Side-chain replacements in an antibody Fv against a DUF4286 family protein

The surface this antibody covers is made of helices, neighboring loops and a little strand, where charged and polar side chains mingle with nonpolar ones. It belongs to a DUF4286 family protein from unclassified Flavobacteriales. All structures and effects here are computed, not measured, with each outcome resting on how a prediction rates the interface.

Target sequence: MIIYNVTVTLNENIHSRWVEWIRHEHIPEVLSTRLFKKAVLSRIISDKELTYAIAYYAENSSKLESYKKNYSNQLRQKSFEKFGDSALSFRTELEFIDEFVI

Starting binder: VH: QVQLQQSAAELARPGASVKMSCKASGYTNNLFLIHWVKQRPGQGLEWIGYIHLSFGATEYNQNFKDKTTLTADKSSSTAYMQLNSLTSEDSAVYYCARIDDSVDLAYWGQGTLVTVSA VL: DIVLTQSPASLAVSLGQRATISCRASESVDSNFESYLNWFQQTPGQPPKLLIYGASKLASGVPARFSGSGSGTDFSLNIHPMEEDDTAMYFCQQDYDFPFTFGGGTKLEIK

Co-folded model of the target and the binder:
Amino acid sequence: MIIYNVTVTLNENIHSRWVEWIRHEHIPEVLSTRLFKKAVLSRIISDKELTYAIAYYAENSSKLESYKKNYSNQLRQKSFEKFGDSALSFRTELEFIDEFVI
Amino acid sequence: QVQLQQSAAELARPGASVKMSCKASGYTNNLFLIHWVKQRPGQGLEWIGYIHLSFGATEYNQNFKDKTTLTADKSSSTAYMQLNSLTSEDSAVYYCARIDDSVDLAYWGQGTLVTVSA
Amino acid sequence: DIVLTQSPASLAVSLGQRATISCRASESVDSNFESYLNWFQQTPGQPPKLLIYGASKLASGVPARFSGSGSGTDFSLNIHPMEEDDTAMYFCQQDYDFPFTFGGGTKLEIK
Repeated sequence: MIIYNVTVTLNENIHSRWVEWIRHEHIPEVLSTRLFKKAVLSRIISDKELTYAIAYYAENSSKLESYKKNYSNQLRQKSFEKFGDSALSFRTELEFIDEFVI
Repeated sequence: QVQLQQSAAELARPGASVKMSCKASGYTNNLFLIHWVKQRPGQGLEWIGYIHLSFGATEYNQNFKDKTTLTADKSSSTAYMQLNSLTSEDSAVYYCARIDDSVDLAYWGQGTLVTVSA
Repeated sequence: DIVLTQSPASLAVSLGQRATISCRASESVDSNFESYLNWFQQTPGQPPKLLIYGASKLASGVPARFSGSGSGTDFSLNIHPMEEDDTAMYFCQQDYDFPFTFGGGTKLEIK
């Protein structure tokens, strides 16, 4: 299990438009690749910035590598065409280790 | 709910190429991937690869990467597979298949028979 | 590649009895969420038909006399009671990792 985490910092003026687009267009399009089991959208609680995290869960590293090879560039280009530098992103890849529940 | 219709049987000579089709009909709103599977007579099943109908992106079984070319026409919901440099080992039935939301190879086409003879 | 080994290669079962087909994977096909092991039936001249998905889940329209079990690397398909229409080839298949792979098949027939 690999978590592909995309962190996005937004300018205020595109905030509502980006949230509508990410929820209804972008995340569904990423999931249409069938390379991720699920996606979790969260917002960082901050007075200083508008920052969101999208955690995509890939069952194994080969599915994530397939996404990066075959899809990621097109999807990044679509995002840049809509929002340019008003939505700045970075990516981290996390190995899922364990989940603890009460 | 989604039906896959494959093109007619092909008869070809060694060294030629053939191109077959798989057309999806019905409720295709969530149809994104078409898989291809080979079955030689009396043999097991081999996964060839898939194509994403919107992105045109492909994943190949390495054993088929130089043999096959997967393409698609999104507007007609049709996937294509071309077999190159045919040999007798390519004589088989070729299936297309679609996964649904919870099941990977849930819906299969009727198959296209390819016969390669000298 | 994940190799799936089916046994037996051929099986004859009397009407009304139990048929059991085994599938062993060369590595685990389980995730934190589910098993990625499916079972297909194929009659001559027909495409494969999905019977079981996620190791144990019955596909829509499949009779309850079919059942699947197992986890990790060891899986079984059970047919009880055996009926005449169950004469077919049976394949296990994994969709955990690329390339997707199939077992070699088991021919099931009436004894």

The prefixes H: and L: mark the binder's heavy and light chains, and unprefixed residues are the target's. Numbering is sequential along each chain. Each variant is made from, and compared with, the running best, initially the starting binder.

H:Phe55Thr alters a CDR-H2 ring that rests against Glu29, Tyr71, Gln74 and Leu75. Is it predicted to improve binding? Result: No, it makes predicted binding far worse. The binder can no longer be placed reliably. Threonine is probably too small and polar to cover this helical patch.

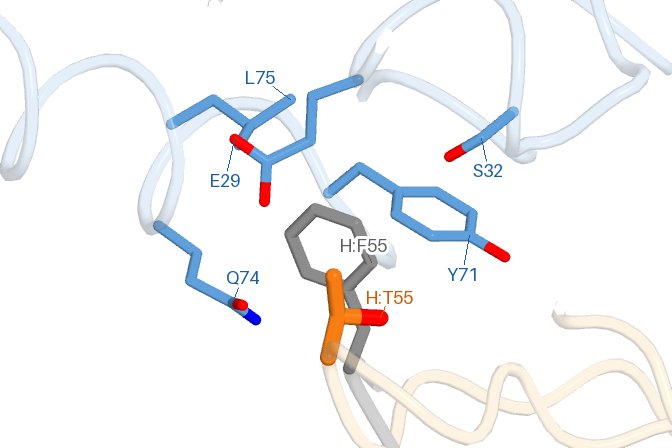
H:Phe55Thr beside target Glu29, Tyr71, Gln74 and Leu75, with the old side chain gray, the new one orange and target residues blue. These views use one predicted model apiece and draw its polar contacts as dashes; the discussion ignores those that don't recur across predictions.

H:Leu33Ser/H:Glu59Asn/H:Ile99Lys/L:Tyr36Phe changes two heavy-chain neighbors of Arg34, the glutamate hydrogen-bonded to Ser66, and the tyrosine hydrogen-bonded to target Glu59. Would the modelled binding be any different? Result: Yes, far weaker, with no dependable arrangement of the complex. Lysine may repel Arg34, and phenylalanine lacks the bonding hydroxyl, but no single replacement can be blamed.

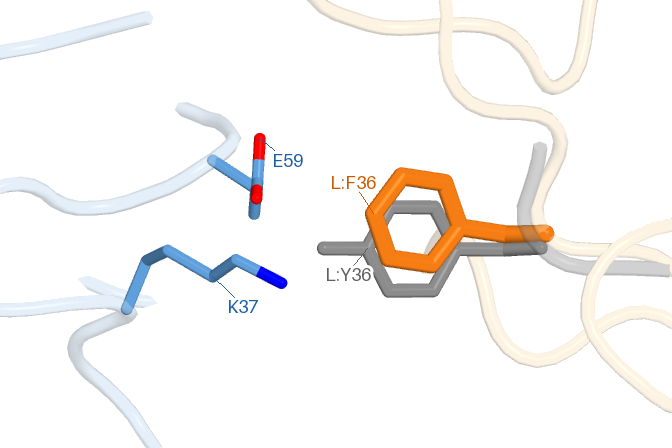
L:Tyr36Phe near target Lys37 and Glu59, with the variant laid onto the earlier design's pose.

L:Tyr96Met replaces a CDR-L3 residue whose hydrogen bonds to Asn60 and Lys63 involve backbone atoms. Does predicted binding survive intact? Result: Yes, intact. The Asn60 bond stays, the Lys63 bond goes, and L:Asn32 shifts from Phe96 to Met1. The aromatic ring seems dispensable, as might be expected where backbone does the bonding.

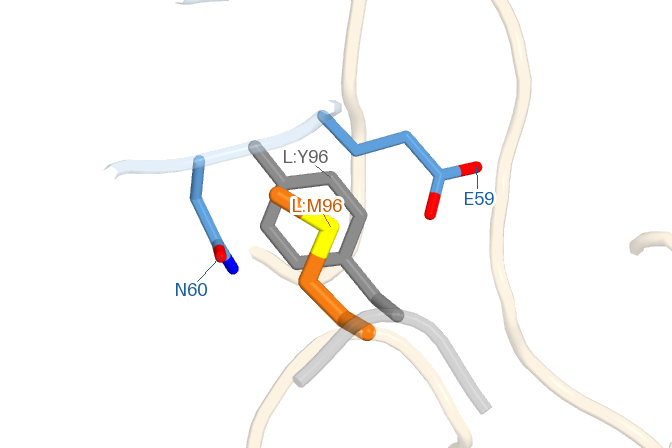
L:Tyr96Met near target Glu59 and Asn60.

H:Phe32Glu puts an acid in CDR-H1 where a ring lies against Ser32. Does it reduce predicted affinity? Result: No, it leaves it about as is. Glutamate still touches Ser32, and L:Asn32 picks up Met1. This contact apparently needs no ring.

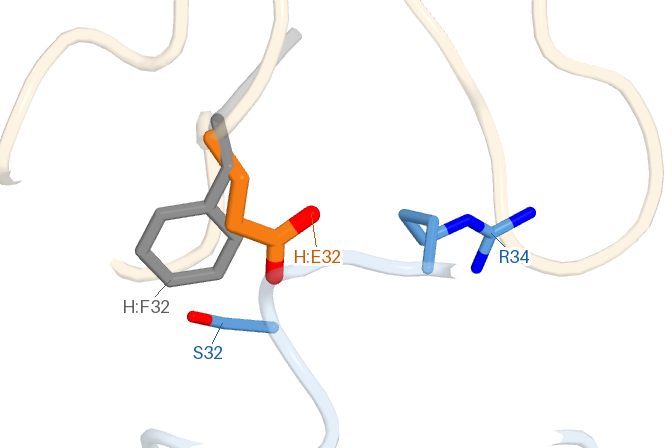
H:Phe32Glu near target Ser32 and Arg34.

H:Phe32Leu swaps the same ring beside Ser32 for an aliphatic side chain. Should it improve binding? Result: No, the prediction is roughly neutral. Leucine makes no lasting contact with the target, while L:Asn32 again reaches Met1. Together, these two variants suggest that H:32 contributes little.

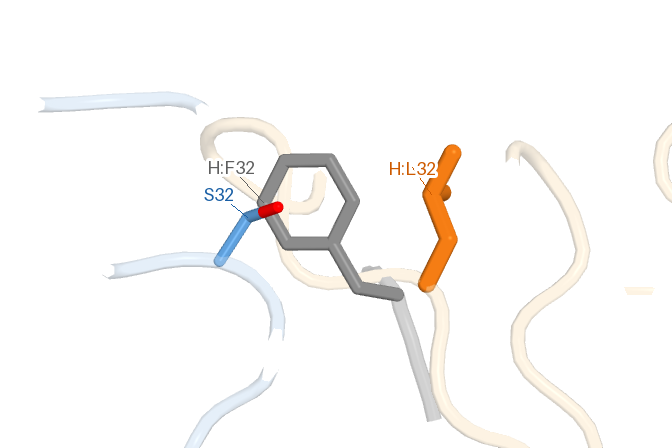
H:Phe32Leu near target Ser32.

L:Ser31Phe replaces a CDR-L1 serine hydrogen-bonded to target Glu59. Would the binder be expected to bind any differently? Result: Yes, more weakly in the prediction, and its placement becomes uncertain. The bonding hydroxyl is gone, but the likelier problem is a ring too bulky for this spot.

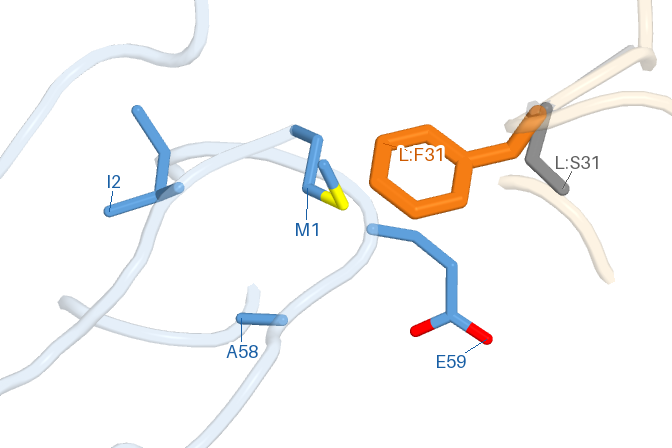
L:Ser31Phe near target Met1, Ile2, Ala58 and Glu59.

H:His52Val/H:Ala57Val/L:Tyr96Asn/L:Phe98Tyr alters CDR-H2 and CDR-L3 together. The histidine hydrogen-bonds to Ser32 and touches Tyr71, the alanine meets Asn70 and Tyr71, the tyrosine has backbone bonds with Asn60 and Lys63, and the phenylalanine lies against Leu35 and Lys63. Does modelled binding survive intact? Result: No, it weakens greatly, and no trustworthy complex emerges. Lost histidine bonds or crowding at H:57 could be responsible, though the effects cannot be separated.

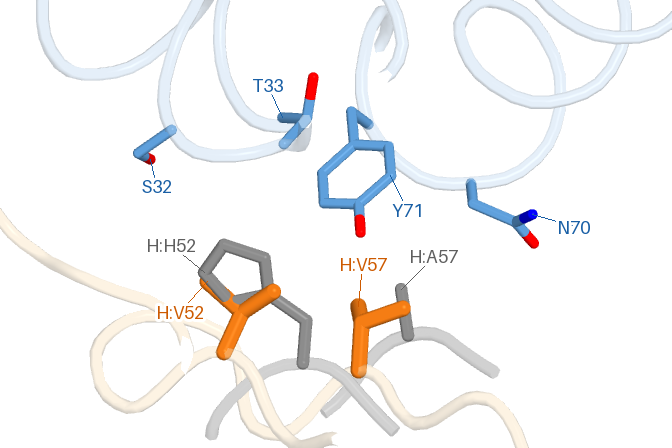
H:His52Val and H:Ala57Val near target Ser32, Thr33, Asn70 and Tyr71.

H:Ile99Asp places an acid in CDR-H3 where isoleucine leans on Arg34. Does it reduce computed affinity? Result: No, it raises it greatly, and this variant becomes the running best. Aspartate keeps the contact and adds a salt bridge to Arg34. Meanwhile H:Leu31 meets Glu29 and H:Phe32 leaves Ser32. The gain probably comes from pairing the arginine's positive charge, which isoleucine cannot do.

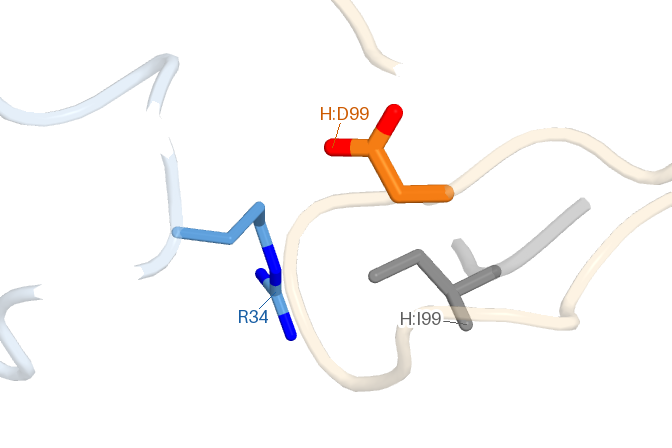
H:Ile99Asp beside target Arg34.

H:Ser102Glu adds another acid to CDR-H3, at a residue that in the running best has a backbone hydrogen bond with Arg34. Does it improve predicted binding? Result: No, it is roughly neutral. The backbone bond persists and no salt bridge forms. An acid apparently needs the right position as well as the right charge.

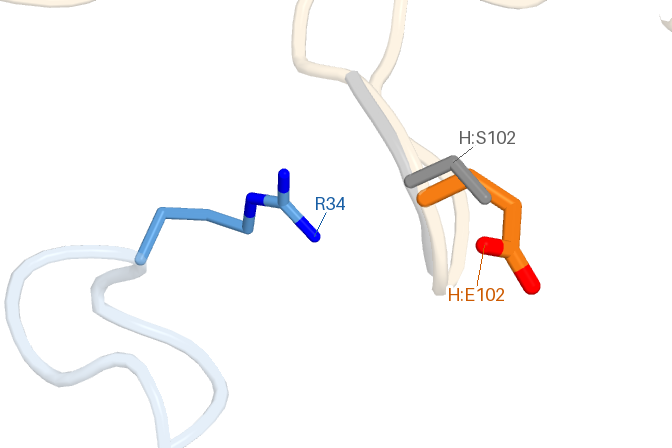
H:Ser102Glu near target Arg34.

H:Phe55Glu brings charge to the ring position against Glu29, Tyr71, Gln74 and Leu75, which now also has a backbone hydrogen bond with Gln74. Would predicted binding differ from the running best? Result: Yes, it is far weaker, and the model cannot settle on a placement. A carboxylate likely suits neither the nonpolar surface nor the nearby Glu29.

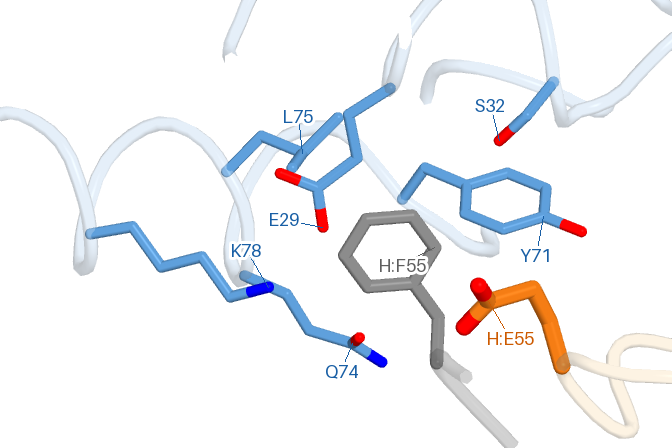
H:Phe55Glu among target Glu29, Tyr71, Gln74, Leu75 and Lys78.

L:Asp97Gly removes a CDR-L3 side chain hydrogen-bonded to Ser62. Is binding expected to survive intact? Result: Yes, the prediction is essentially unchanged. Glycine makes no regular contact and L:Tyr96 loses its bond with Lys63, but L:Tyr96 settles against Asn60 and L:Phe98 against Ser66. These small adjustments may offset the losses.

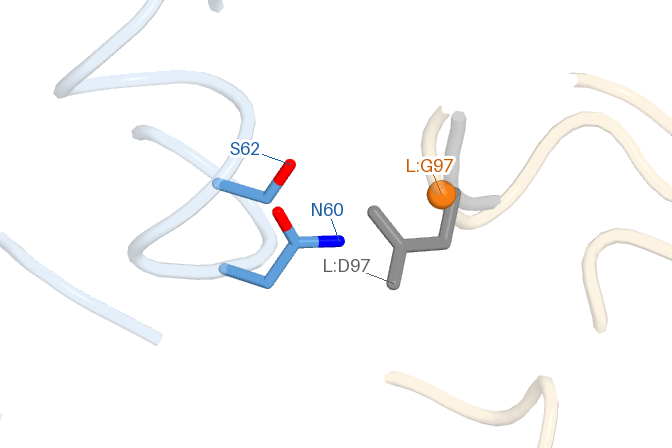
L:Asp97Gly near target Asn60 and Ser62.

H:Phe55Gln sets a polar but uncharged side chain against Glu29, Tyr71, Gln74 and Leu75. Does it reduce modelled affinity? Result: Yes, it reduces it sharply. Glutamine touches only Glu29 and Tyr71. H:Leu31 also leaves Glu29, and the hydrogen bonds from H:Tyr50 to Tyr71 and from L:Ser31 to Glu59 disappear. Charge alone therefore seems not to explain the glutamate result, and the patch probably prefers a nonpolar partner.

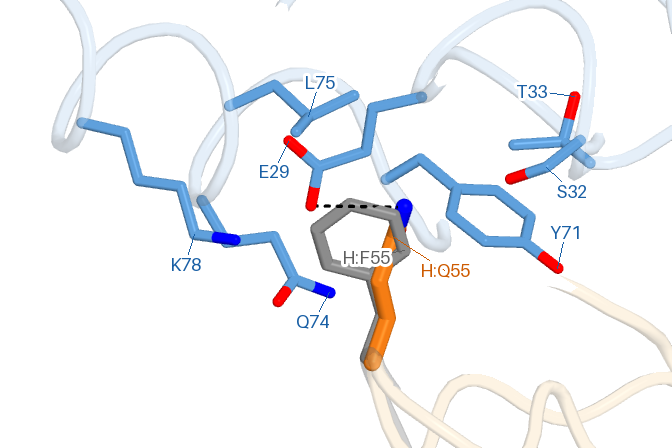
H:Phe55Gln among target Glu29, Tyr71, Gln74 and Leu75.

H:Ala57Gly removes the CDR-H2 methyl group that meets Asn70 and Tyr71. Is it predicted to improve binding? Result: Yes, and it is carried forward in the new running best. Glycine only grazes those residues, while H:Glu59 nestles against Ser66 and H:Asp104 against Arg34. Hydrogen bonds are lost from H:Tyr50 to Tyr71, H:Glu59 to Asn70 and H:Asp101 to Arg34. The contacts do not clearly explain the gain, though extra room or flexibility may help the loop.

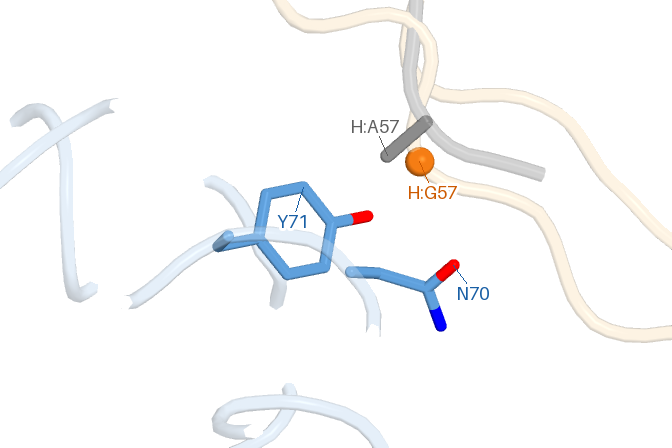
H:Ala57Gly beside target Asn70 and Tyr71.

L:Ser31Val exchanges the serine hydrogen-bonded to target Glu59 for a small nonpolar residue. Would computed binding be any different? Result: No, essentially no different. Valine lies against Met1 and Glu59, while L:Phe33 leaves Met1 and H:Asp104 eases away from Arg34. The hydrogen bond appears replaceable, which points to size as the earlier trouble with phenylalanine.

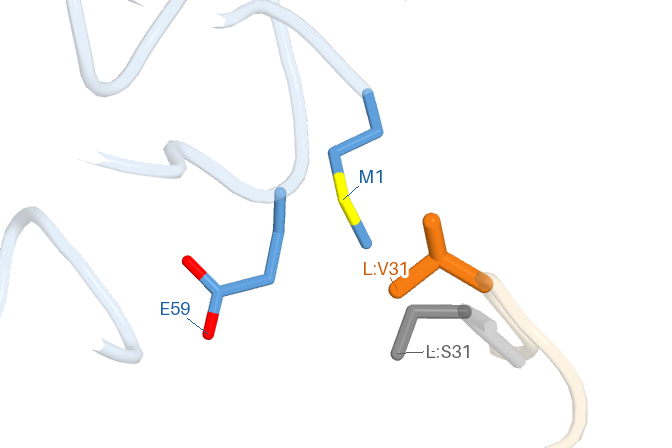
L:Ser31Val beside target Met1 and Glu59.

H:Phe55Leu/H:Ala106Gly/L:Ser31Val/L:Tyr36Asp changes the ring against Glu29, Tyr71, Gln74 and Leu75, a CDR-H3 alanine with no stable target contact, and the two CDR-L1 residues hydrogen-bonded to target Glu59. Does predicted binding survive intact? Result: Yes, and it improves, so all four enter the running best. H:Leu55 keeps the ring's contacts except Leu75, L:Val31 touches Met1 and Glu59, and H:Gly106 stays clear of the target. L:Asp36 forms a salt bridge with Lys37, though it sits near the like charge of Glu59. That bridge may help while leucine preserves nonpolar cover, but only the valine has been tested alone, with a neutral result, so credit stays with the group.

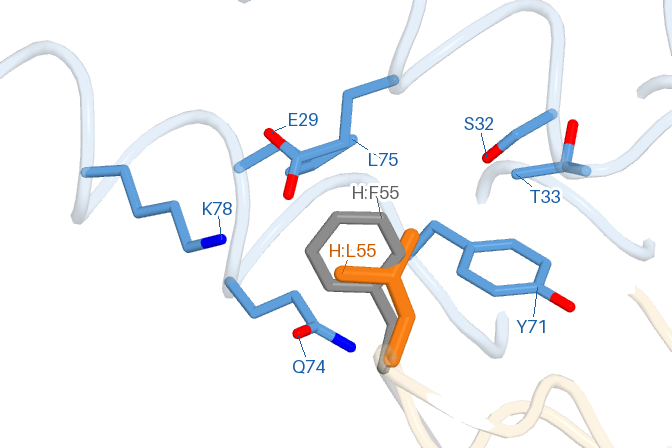
H:Phe55Leu among target Glu29, Tyr71, Gln74 and Leu75.

H:Leu55Pro replaces the leucine that touches Glu29, Tyr71 and Gln74 and has a backbone bond with Gln74. Does it reduce expected affinity? Result: Yes, the predicted drop is large. Proline still meets Tyr71 and Gln74 but loses Glu29 and the bond, and new H:His52 contacts with Ser32 and Tyr71 do not compensate. Although nonpolar, proline is probably too short and constrains the loop's backbone.

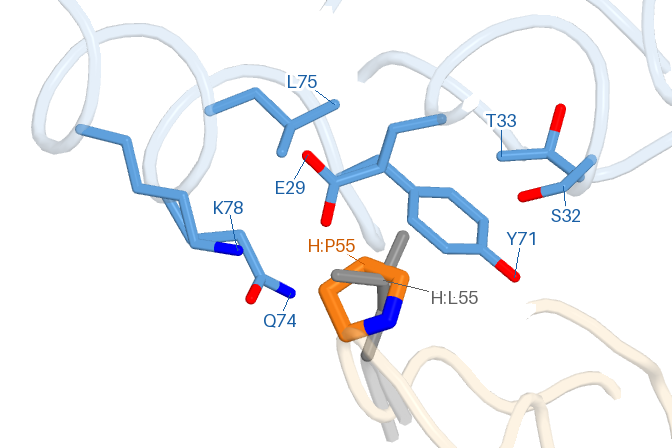
H:Leu55Pro among target Glu29, Tyr71, Gln74 and Leu75.

L:Asn32Ile makes a CDR-L1 residue touching Met1 nonpolar. Does it improve modelled binding? Result: No, it is roughly neutral. Isoleucine reaches Phe96 as well as Met1, suggesting that extra contact here counts for little.

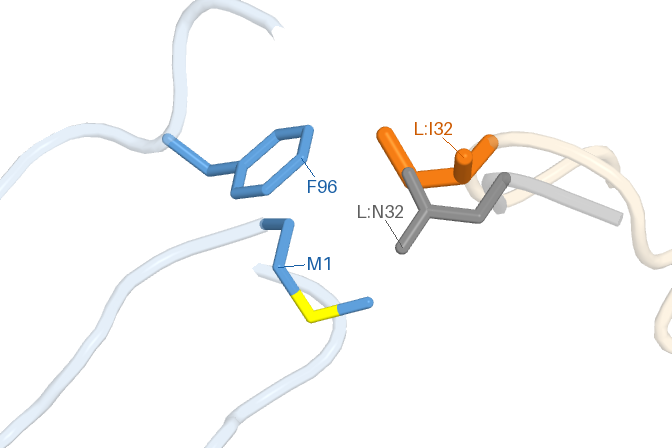
L:Asn32Ile beside target Met1 and Phe96.

The overall best carries H:Phe55Leu/H:Ala57Gly/H:Ile99Asp/H:Ala106Gly/L:Ser31Val/L:Tyr36Asp. It is predicted to bind far better than the start, with a confidently modelled interface.

Final binder: VH: QVQLQQSAAELARPGASVKMSCKASGYTNNLFLIHWVKQRPGQGLEWIGYIHLSLGGTEYNQNFKDKTTLTADKSSSTAYMQLNSLTSEDSAVYYCARDDDSVDLGYWGQGTLVTVSA VL: DIVLTQSPASLAVSLGQRATISCRASESVDVNFESDLNWFQQTPGQPPKLLIYGASKLASGVPARFSGSGSGTDFSLNIHPMEEDDTAMYFCQQDYDFPFTFGGGTKLEIK

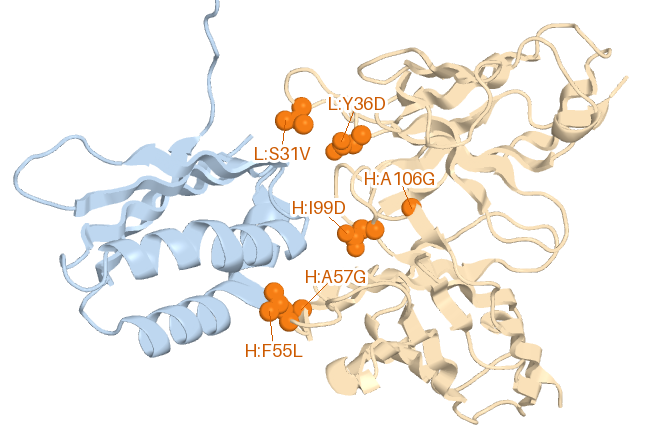
The whole final complex, with the target pale blue, the binder pale orange and side chains that differ from the start as orange spheres.

The predictions favor two features above all. One is an aspartate at H:99 paired with Arg34, which H:Asp104 also bridges and H:Leu33 flanks. The other is a sizeable nonpolar side chain at H:55, phenylalanine or leucine, over Glu29, Tyr71 and Gln74. Nearby, H:57 does best as glycine. L:31 accepts a small residue, serine or valine, and L:Asp36 facing Lys37 belongs to a favored combination.

The final model also retains H:His52 at Ser32 and Tyr71, H:Glu59 at Ser66 and Lys69, and L:Phe98 at Leu35 and Lys63, though none is tested alone. H:32, H:102, L:32, L:96 and L:97 tolerate the single replacements tried without predicted gain. The predictions argue against polar, acidic or proline residues at H:55, a bulky ring at L:31 and, less certainly, a positive charge facing Arg34.